# Redesigning a nanobody against pyruvate synthase subunit PorB

The target is bacterial pyruvate synthase subunit PorB.

Target sequence: MIAAHDVPYVAQTTFVQNFKDLHIKSEKAIYTPGAAFLNIMAPCPRGWRYATPDIMEICKLGVETCYWPLFEVAEGKWILNYEPKKKLPIEEFLRPQGRFKHMFKKENEYLIEEFQKEVDRRWEELLFKCSR

Starting nanobody (numbered sequentially, like the target): QVQLQESGGGLVQAGGSLRLSCAASGSSFDFFLMGWYRQAPGKEREFVATIYSFGITFYADSVKGRFTISRDNAKNTVYLQMNSLKPEDTAVYYCAVLAIRPGGFGFLRVYWGQGTQVTVSS

Here is the predicted structure of the unmutated complex.
């Protein structure tokens, strides 16, 4: 995650799943003097190896697993824009994408567990930053 | 560096139409978002319309149904077709873009045009 130091406005959003969130953050970036950073999950069907009609679902799973949380940092303040009511397990985000196919082999099952631990660690860190 | 050149402003009677154009230039930039903003004397600059490189558009409530934003990605040019103009649309209209360099993933720079005057006489 790119740190918010020295960038006046930082936000994380999705490409197609939530156009309202994208629009609001883009408008904030437009009105921010200086630089802004928008971290946008923009799925690439070829590189991510999923069917193009699934783009909306992939973005949704990224948000609902907390792999790609929706948040912003403005004037040093961290704001969580969406908290899932039920945090989905990371394998739901991984399974539809061919680039992660190797992780579902029996000998690689531990990689999914390690991925889940890292997602959970980053999510808790974000919740802590947003609570201050 | 990105340079923006607006054109198409002018004086028009109420009920008339104008089409604004804004050509964006700058080597090795992708223009993620292009849009139009306006500022009337004594007022803050306000959102009019934006269009993303993938075609999604947004409009201020005050212009919906009267204004249409479009873009030509090959020419990096954004247009604002303004129909049924009202004296309240009188303002300097600014083009703005959020630009990203290839390989600069997520780092956006805002660039503004110099503005073009639109005057709608009653």
């Amino acid at each position: 995650m790119i740190a918010a130091h020295d960038v006046p406005y930082v936000a994380q959003t999705t490409f197609v799943q939530n156009f309202k969130d994208l629009h609001i953050k883009s408008e904030k970036a437009i009105y921010t003097p200086g630089a802004a950073f928008l971290n946008i999950m923009a799925p690439c069907p070829r590189g991510w190896r999923y069917a193009t009609p699934d783009i909306m679902e992939i973005c949704k799973l990224g948000v609902e697993t907390c792999y790609w949380p929706l948040f912003e940092v403005a004037e040093g303040k961290w704001i969580l824009n969406y908290e899932p009511k039920k945090k989905l397990p990371i394998e739901e985000f991984l399974r539809p994408q061919g680039r992660f196919k190797h992780m579902f082999k029996k000998e690689n099952e531990y990689l999914i567990e390690e991925f889940q631990k890292e997602v959970d660690r980053r999510w808790e860190e974000l919740l802590f930053k947003c609570s201050r | 560096q990105v340079q923006l050149q607006e054109s198409g402003g002018g004086l028009v009677q109420a009920g008339g139409s104008l089409r604004l154009s804004c050509a964006a230039s700058g080597s090795s930039f992708d223009f993620f978002l292009m849009g139009w903003y306006r500022q009337a004397p004594g007022k803050e600059r306000e959102f009019v319309a934006t269009i993303y490189s993938f075609g999604i558009t947004f409009y201020a409530d005050s212009v919906k149904g009267r204004f249409t934003i479009s873009r030509d990605n090959a020419k990096n040019t954004v247009y604002l077709q303004m129909n049924s103009l009202k004296p309240e649309d009188t303002a300097v209209y600014y083009c703005a873009v959020l630009a990203i360099r290839p390989g600069g993933f997520g780092f956006l720079r805002v660039y503004w045009g110099q503005g073009t005057q639109v005057t709608v006489s009653s």

All structures and binding outcomes here are computed predictions rather than measurements.

## Round 1: T50D/F54Y

T50D/F54Y, in the binder's CDR2 loop, has a roughly neutral influence on predicted binding. Thr50 only grazes target His23 and Glu27, whereas Asp50 hydrogen-bonds to His23. Tyr54 keeps Phe54's contact with target Phe15 but loses Leu22. Elsewhere, binder Tyr52 gains a hydrogen bond to the target His23 backbone, while binder Tyr37 lets go of target Glu27. Gains and losses may cancel, and the starting sequence remains the working design.

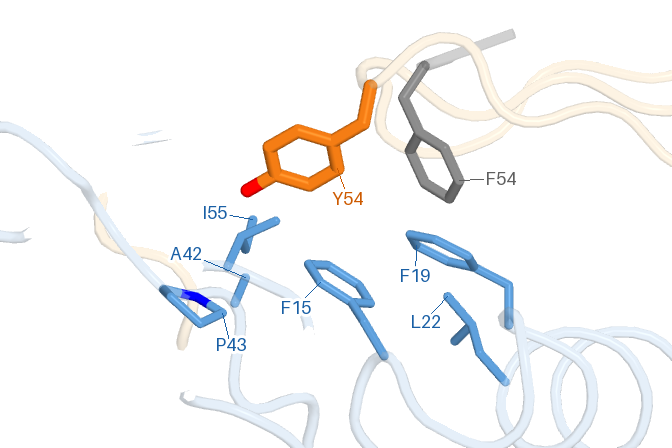
F54Y near target Phe15, Phe19 and Leu22, with the old side chain gray, the new one orange and target residues blue. Only one of the repeated predictions is pictured each time, with dashes for its possible hydrogen bonds; a bond that most other predictions lack is treated as absent in the text.

## Round 2: I56Y/L108E

I56Y/L108E is predicted to make the nanobody bind worse. Ile56 in CDR2 normally rests against target Phe19. Leu108 in CDR3 touches target Leu38 and forms a backbone-to-backbone hydrogen bond with target Ala36. The variant cannot be placed reliably, so its contacts are unknown, though a charge beside the greasy Leu38 is a plausible liability. Neither replacement is kept.

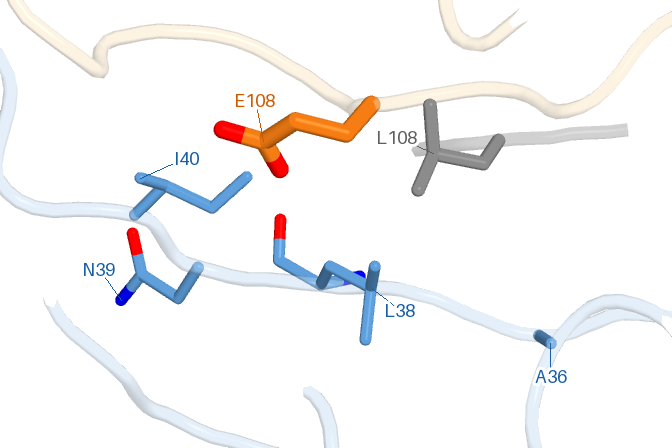
L108E beside target Ala36, Leu38 and Ile40.

## Round 3: F32T/G106M/V110Y

Comparing F32T/G106M/V110Y with the working design, the predicted advantage goes to the working design. There, Phe32 in CDR1 covers target Leu22 and Ile40. In CDR3, Gly106 pairs its backbone with target Leu38, and Val110 touches target Ile30. No trustworthy pose emerges for the variant. Lost hydrophobic surface or added CDR3 bulk could be responsible, and all three replacements are dropped.

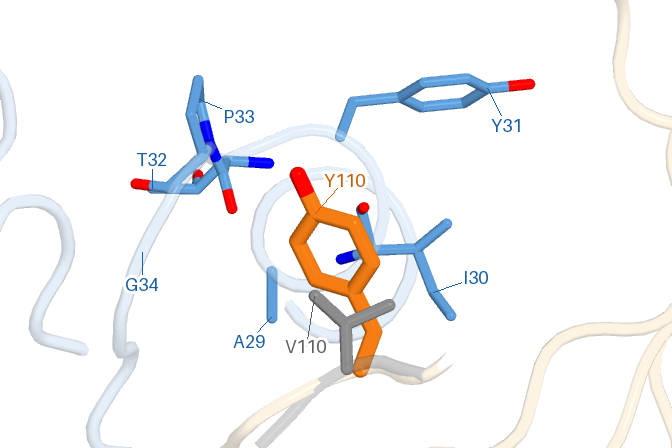
V110Y near target Ile30 and Thr32, with the variant laid onto the earlier design's pose.

## Round 4: S28T/I56L

For S28T/I56L, the predicted binding verdict is favorable. Position 28 in CDR1 makes no consistent target contact as serine or threonine, and Leu56 lies against target Phe19 just as Ile56 does. Leucine's different branching might suit that ring, but the contacts do not explain the gain. Both replacements enter the working design.

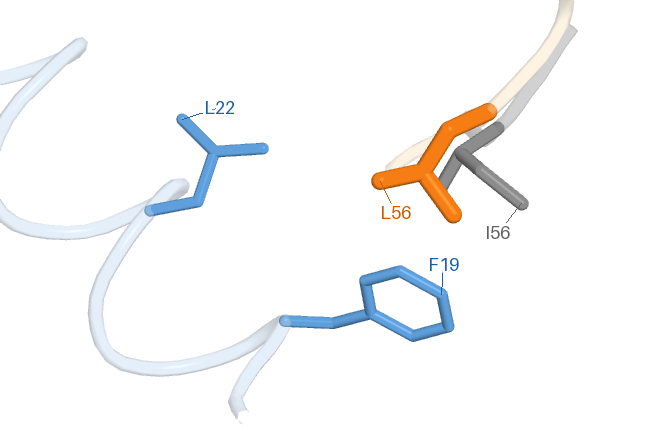
I56L beside target Phe19 and Leu22.

## Round 5: Y52F/R101E/V110S

Y52F/R101E/V110S, spanning CDR2 and CDR3, favors binding in the prediction. Phe52 gives up tyrosine's hydrogen bonds to target Ser26 and the Leu22 backbone, but still touches both residues and adds His23. Ser110 retains valine's contact with target Ile30 and gains a hydrogen bond to its backbone. Binder position 101 has no lasting contact either way.

Other binder residues gain too: Thr50 hydrogen-bonds to target His23, Trp112 bonds to the target Ile30 backbone, and Arg109 meets target Gly34. A small polar residue at 110 may suit the exposed backbone where the target helix ends, although credit cannot be separated. All three carry forward.

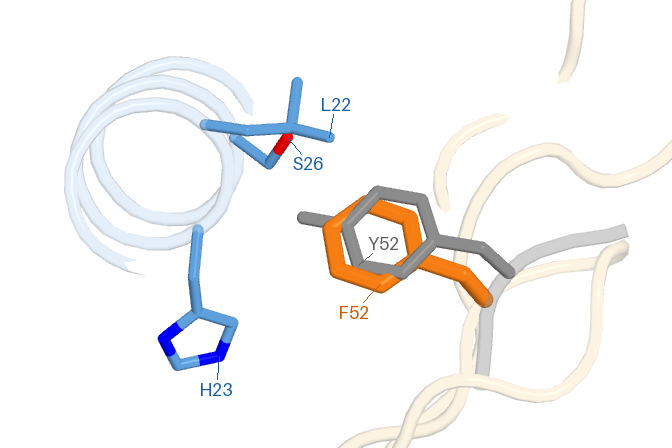
Y52F with target Leu22, His23 and Ser26.

## Round 6: F32W/L98F/L108W

F32W/L98F/L108W is expected to make the nanobody bind far worse. Each replacement enlarges a hydrophobic residue already touching the target: Phe32 against target Leu22 and Ile40, CDR3's Leu98 against target Ser26, Ala29 and Ile30, and Leu108 against target Leu38. Overcrowding is a reasonable guess, but there is no dependable pose to inspect. The working design stands.

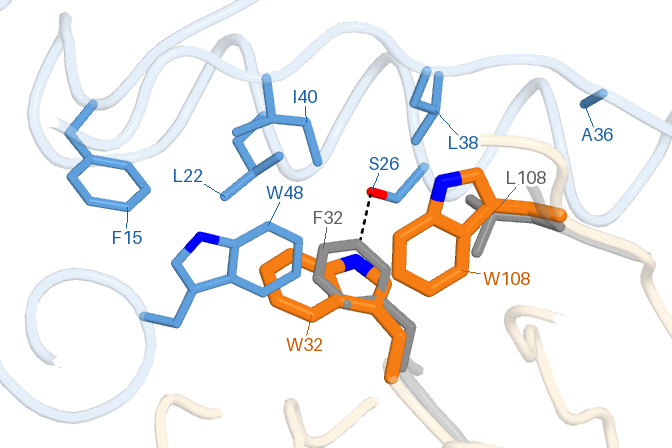
F32W and L108W near target Leu22, Leu38 and Ile40.

## Round 7: F32L/L98F

Setting F32L/L98F against the working design gives the working design a large predicted advantage, so it stays. The variant's placement is uncertain. Leu32 offers less surface than phenylalanine to target Leu22 and Ile40, while Phe98 may fit poorly where leucine meets the target helix. L98F is shared with round 6, which makes it a suspect without isolating it.

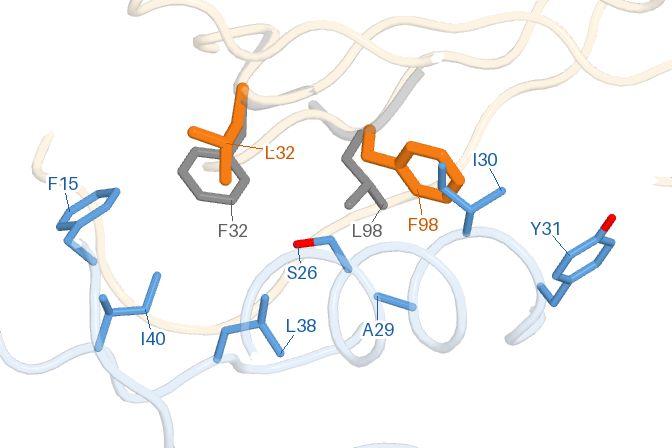
L98F and F32L near target Ser26, Ile30 and Ile40, with the variant laid onto the earlier design's pose.

## Round 8: F105L/L108W

Looking at F105L/L108W, the computed binding verdict is unfavorable. Trp108 preserves the backbone bond to target Ala36, spreads across Ala36, Phe37 and Leu38, and adds a hydrogen bond to the Leu38 backbone. However, CDR3's Phe105 had rested on target Trp48, and Leu105 merely brushes target Phe37. Binder Trp112 also loses its bond to target Ile30. The extra contacts apparently fail to cover these losses, and the pair is discarded.

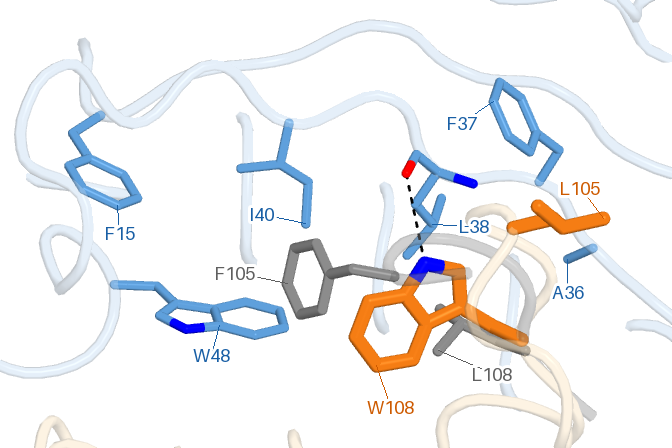
L108W and F105L with target Ala36, Phe37, Leu38 and Trp48.

## Round 9: L98H/L108I

L98H/L108I, within CDR3, strongly disfavors predicted binding. Histidine brings a polar ring to a position facing the nonpolar target Ala29 and Ile30. Isoleucine moves a branch closer to the backbone that pairs with target Ala36. Either might disturb the fit, but the modelled complex is too uncertain to say. Both leucines stay.

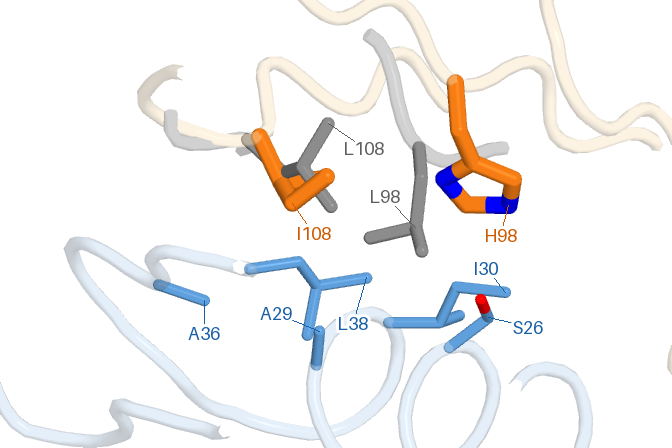
L108I and L98H near target Ala29, Ile30, Ala36 and Leu38.

## Round 10: F54I/L98V

With F54I/L98V, the nanobody is predicted to bind far worse. Leu98 spans target Ser26, Ala29 and Ile30, but the shorter Val98 reaches only Ile30. Binder position 54 switches from target Phe15 to Trp48. In the framework, Phe47 loses contact with target Glu27, and Trp112 loses its bond to target Ile30. Leucine's particular reach and shape may help seat the binder, though F54I could also contribute. Neither is adopted.

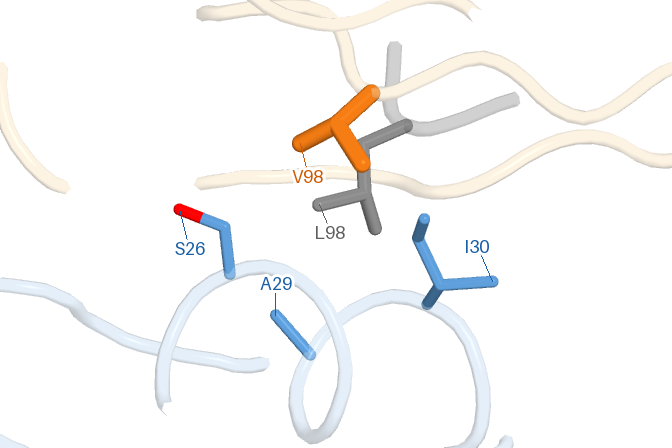
L98V beside target Ser26, Ala29 and Ile30.

## Round 11: T50L/L108E/S110Y

Between T50L/L108E/S110Y and the working design, the latter holds a wide lead in predicted binding and is retained. The variant docks differently. Leu50 trades threonine's hydrogen bond with target His23 for contact with Phe19. Glu108 loses the backbone pairing with target Ala36 and only skims Leu38 and Ile40. Tyr110 sits on target Leu22 and Ser26 instead of Ile30. Together, these replacements seem incompatible with the earlier arrangement.

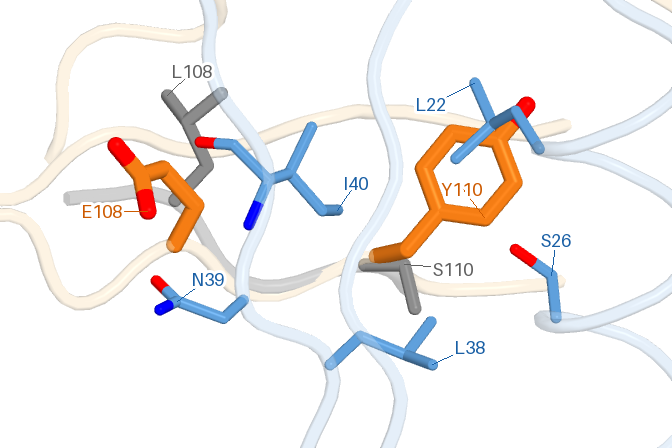
S110Y and L108E near target Leu22, Ser26 and Leu38, with the old binder laid onto the new pose.

## Round 12: F58G/L98A/G106I

For F58G/L98A/G106I, the modelled binding verdict is strongly unfavorable. Glycine removes the CDR2 ring that covers target Phe19, Lys20 and His23, and alanine strips away most of Leu98's side chain. Ile106 adds bulk where glycine pairs with the target Leu38 backbone. All are plausible costs, but no reliable pose is available to check them. The working design is unchanged.

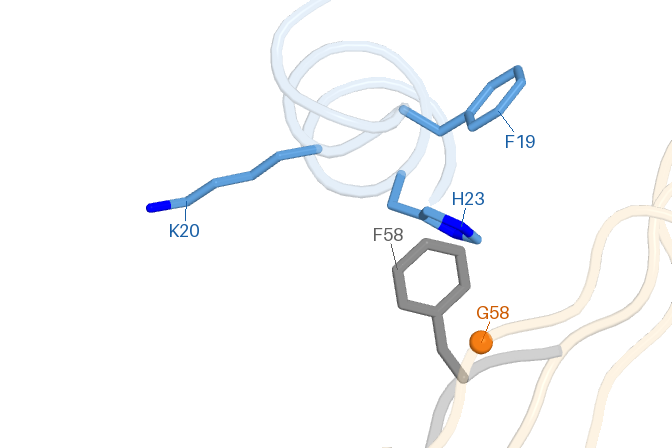
F58G with target Phe19, Lys20 and His23.

## Round 13: F105E/S110V

F105E/S110V, in CDR3, is predicted to disfavor binding heavily. Glu105 abandons phenylalanine's contact with target Trp48 and scarcely reaches Phe37. Val110 still touches target Ile30 but loses serine's hydrogen bond. Binder Trp112 loses both its bond to target Ile30 and its contact with Tyr31. This fits a useful role for Ser110, although the new charge at 105 may matter too. Both replacements are rejected.

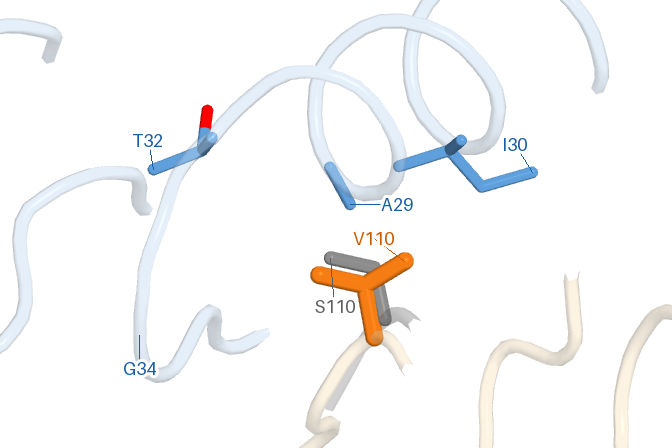
S110V near target Ala29, Ile30 and Thr32.

## Round 14: S53N/F107L

S53N/F107L is predicted to make the nanobody bind better. In CDR2, Ser53 has no stable target contact, while Asn53 lightly touches target Trp48, and neighboring binder Phe54 gains contact with target Arg49. In CDR3, Phe107's packing against target Phe37 gives way to Leu107's glancing contacts with Ala35, Ala36 and Phe37. These small shifts do not clearly explain the improvement. Both replacements join the working design.

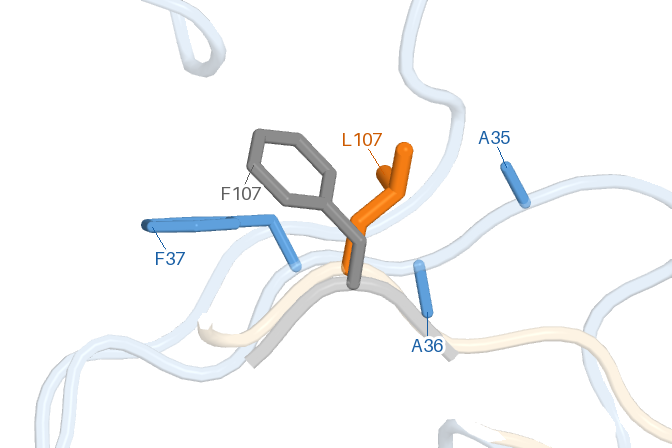
F107L beside target Ala35, Ala36 and Phe37.

## Round 15: L56G/L107E/S110T

Weighing L56G/L107E/S110T against the working design, the predicted advantage lies heavily with the working design. Glu107 makes firmer contact with target Ala35 and Phe37, and Thr110 bonds to the target backbone at Ala29 and Ile30 rather than Ile30 and Thr32. But Gly56 loses leucine's contact with target Phe19, and binder Gly106 and Trp112 lose their respective bonds to target Leu38 and Ile30. The losses probably dominate, and nothing carries forward.

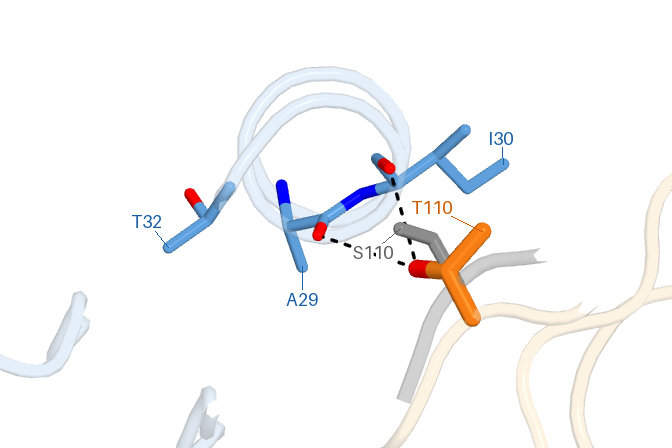
S110T with target Ala29, Ile30 and Thr32.

## What PorB wants from a binder

The best design overall comes from round 14. It carries S28T/Y52F/S53N/I56L/R101E/F107L/V110S, has a confidently modelled interface, and is predicted to bind far better than the start.

Final sequence: QVQLQESGGGLVQAGGSLRLSCAASGSTFDFFLMGWYRQAPGKEREFVATIFNFGLTFYADSVKGRFTISRDNAKNTVYLQMNSLKPEDTAVYYCAVLAIEPGGFGLLRSYWGQGTQVTVSS

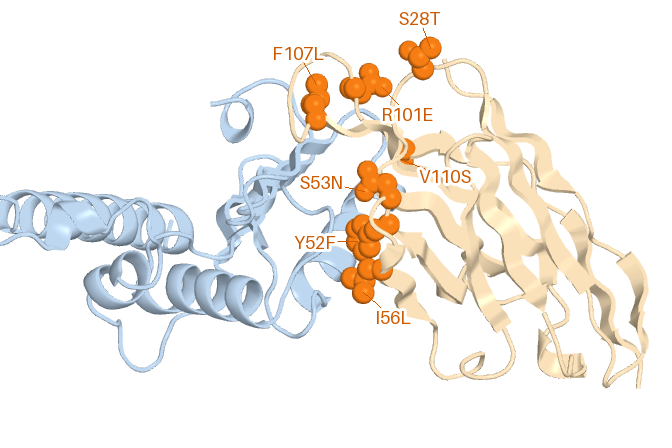
The whole final complex, with the target pale blue, the binder pale orange and side chains that differ from the start as orange spheres.

The predictions favor a fitted hydrophobic surface over the target's Phe19 to Tyr31 stretch, most of it helical. Binder Phe32 and Phe52 cover target Leu22, while binder Phe54, Leu56 and Phe58 gather around target Phe19. Framework Tyr37 and Phe47 extend the surface, and binder Thr50 hydrogen-bonds to target His23. Binder position 98 appears to want leucine: every variant with a larger, smaller or more polar residue there fares far worse.

They also favor hydrogen bonds to the target backbone. Binder Gly106 and Leu108 pair with the target strand at Leu38 and Ala36, while the small, polar Ser110 and framework Trp112 hold the helix end at target Ile30.

Because replacements always come in groups, individual preferences remain inferences. Still, the predictions argue against replacing binder Phe32, Leu98, Phe105 or Leu108, adding bulk at 106 or 110, or cutting 56 or 58 down to glycine.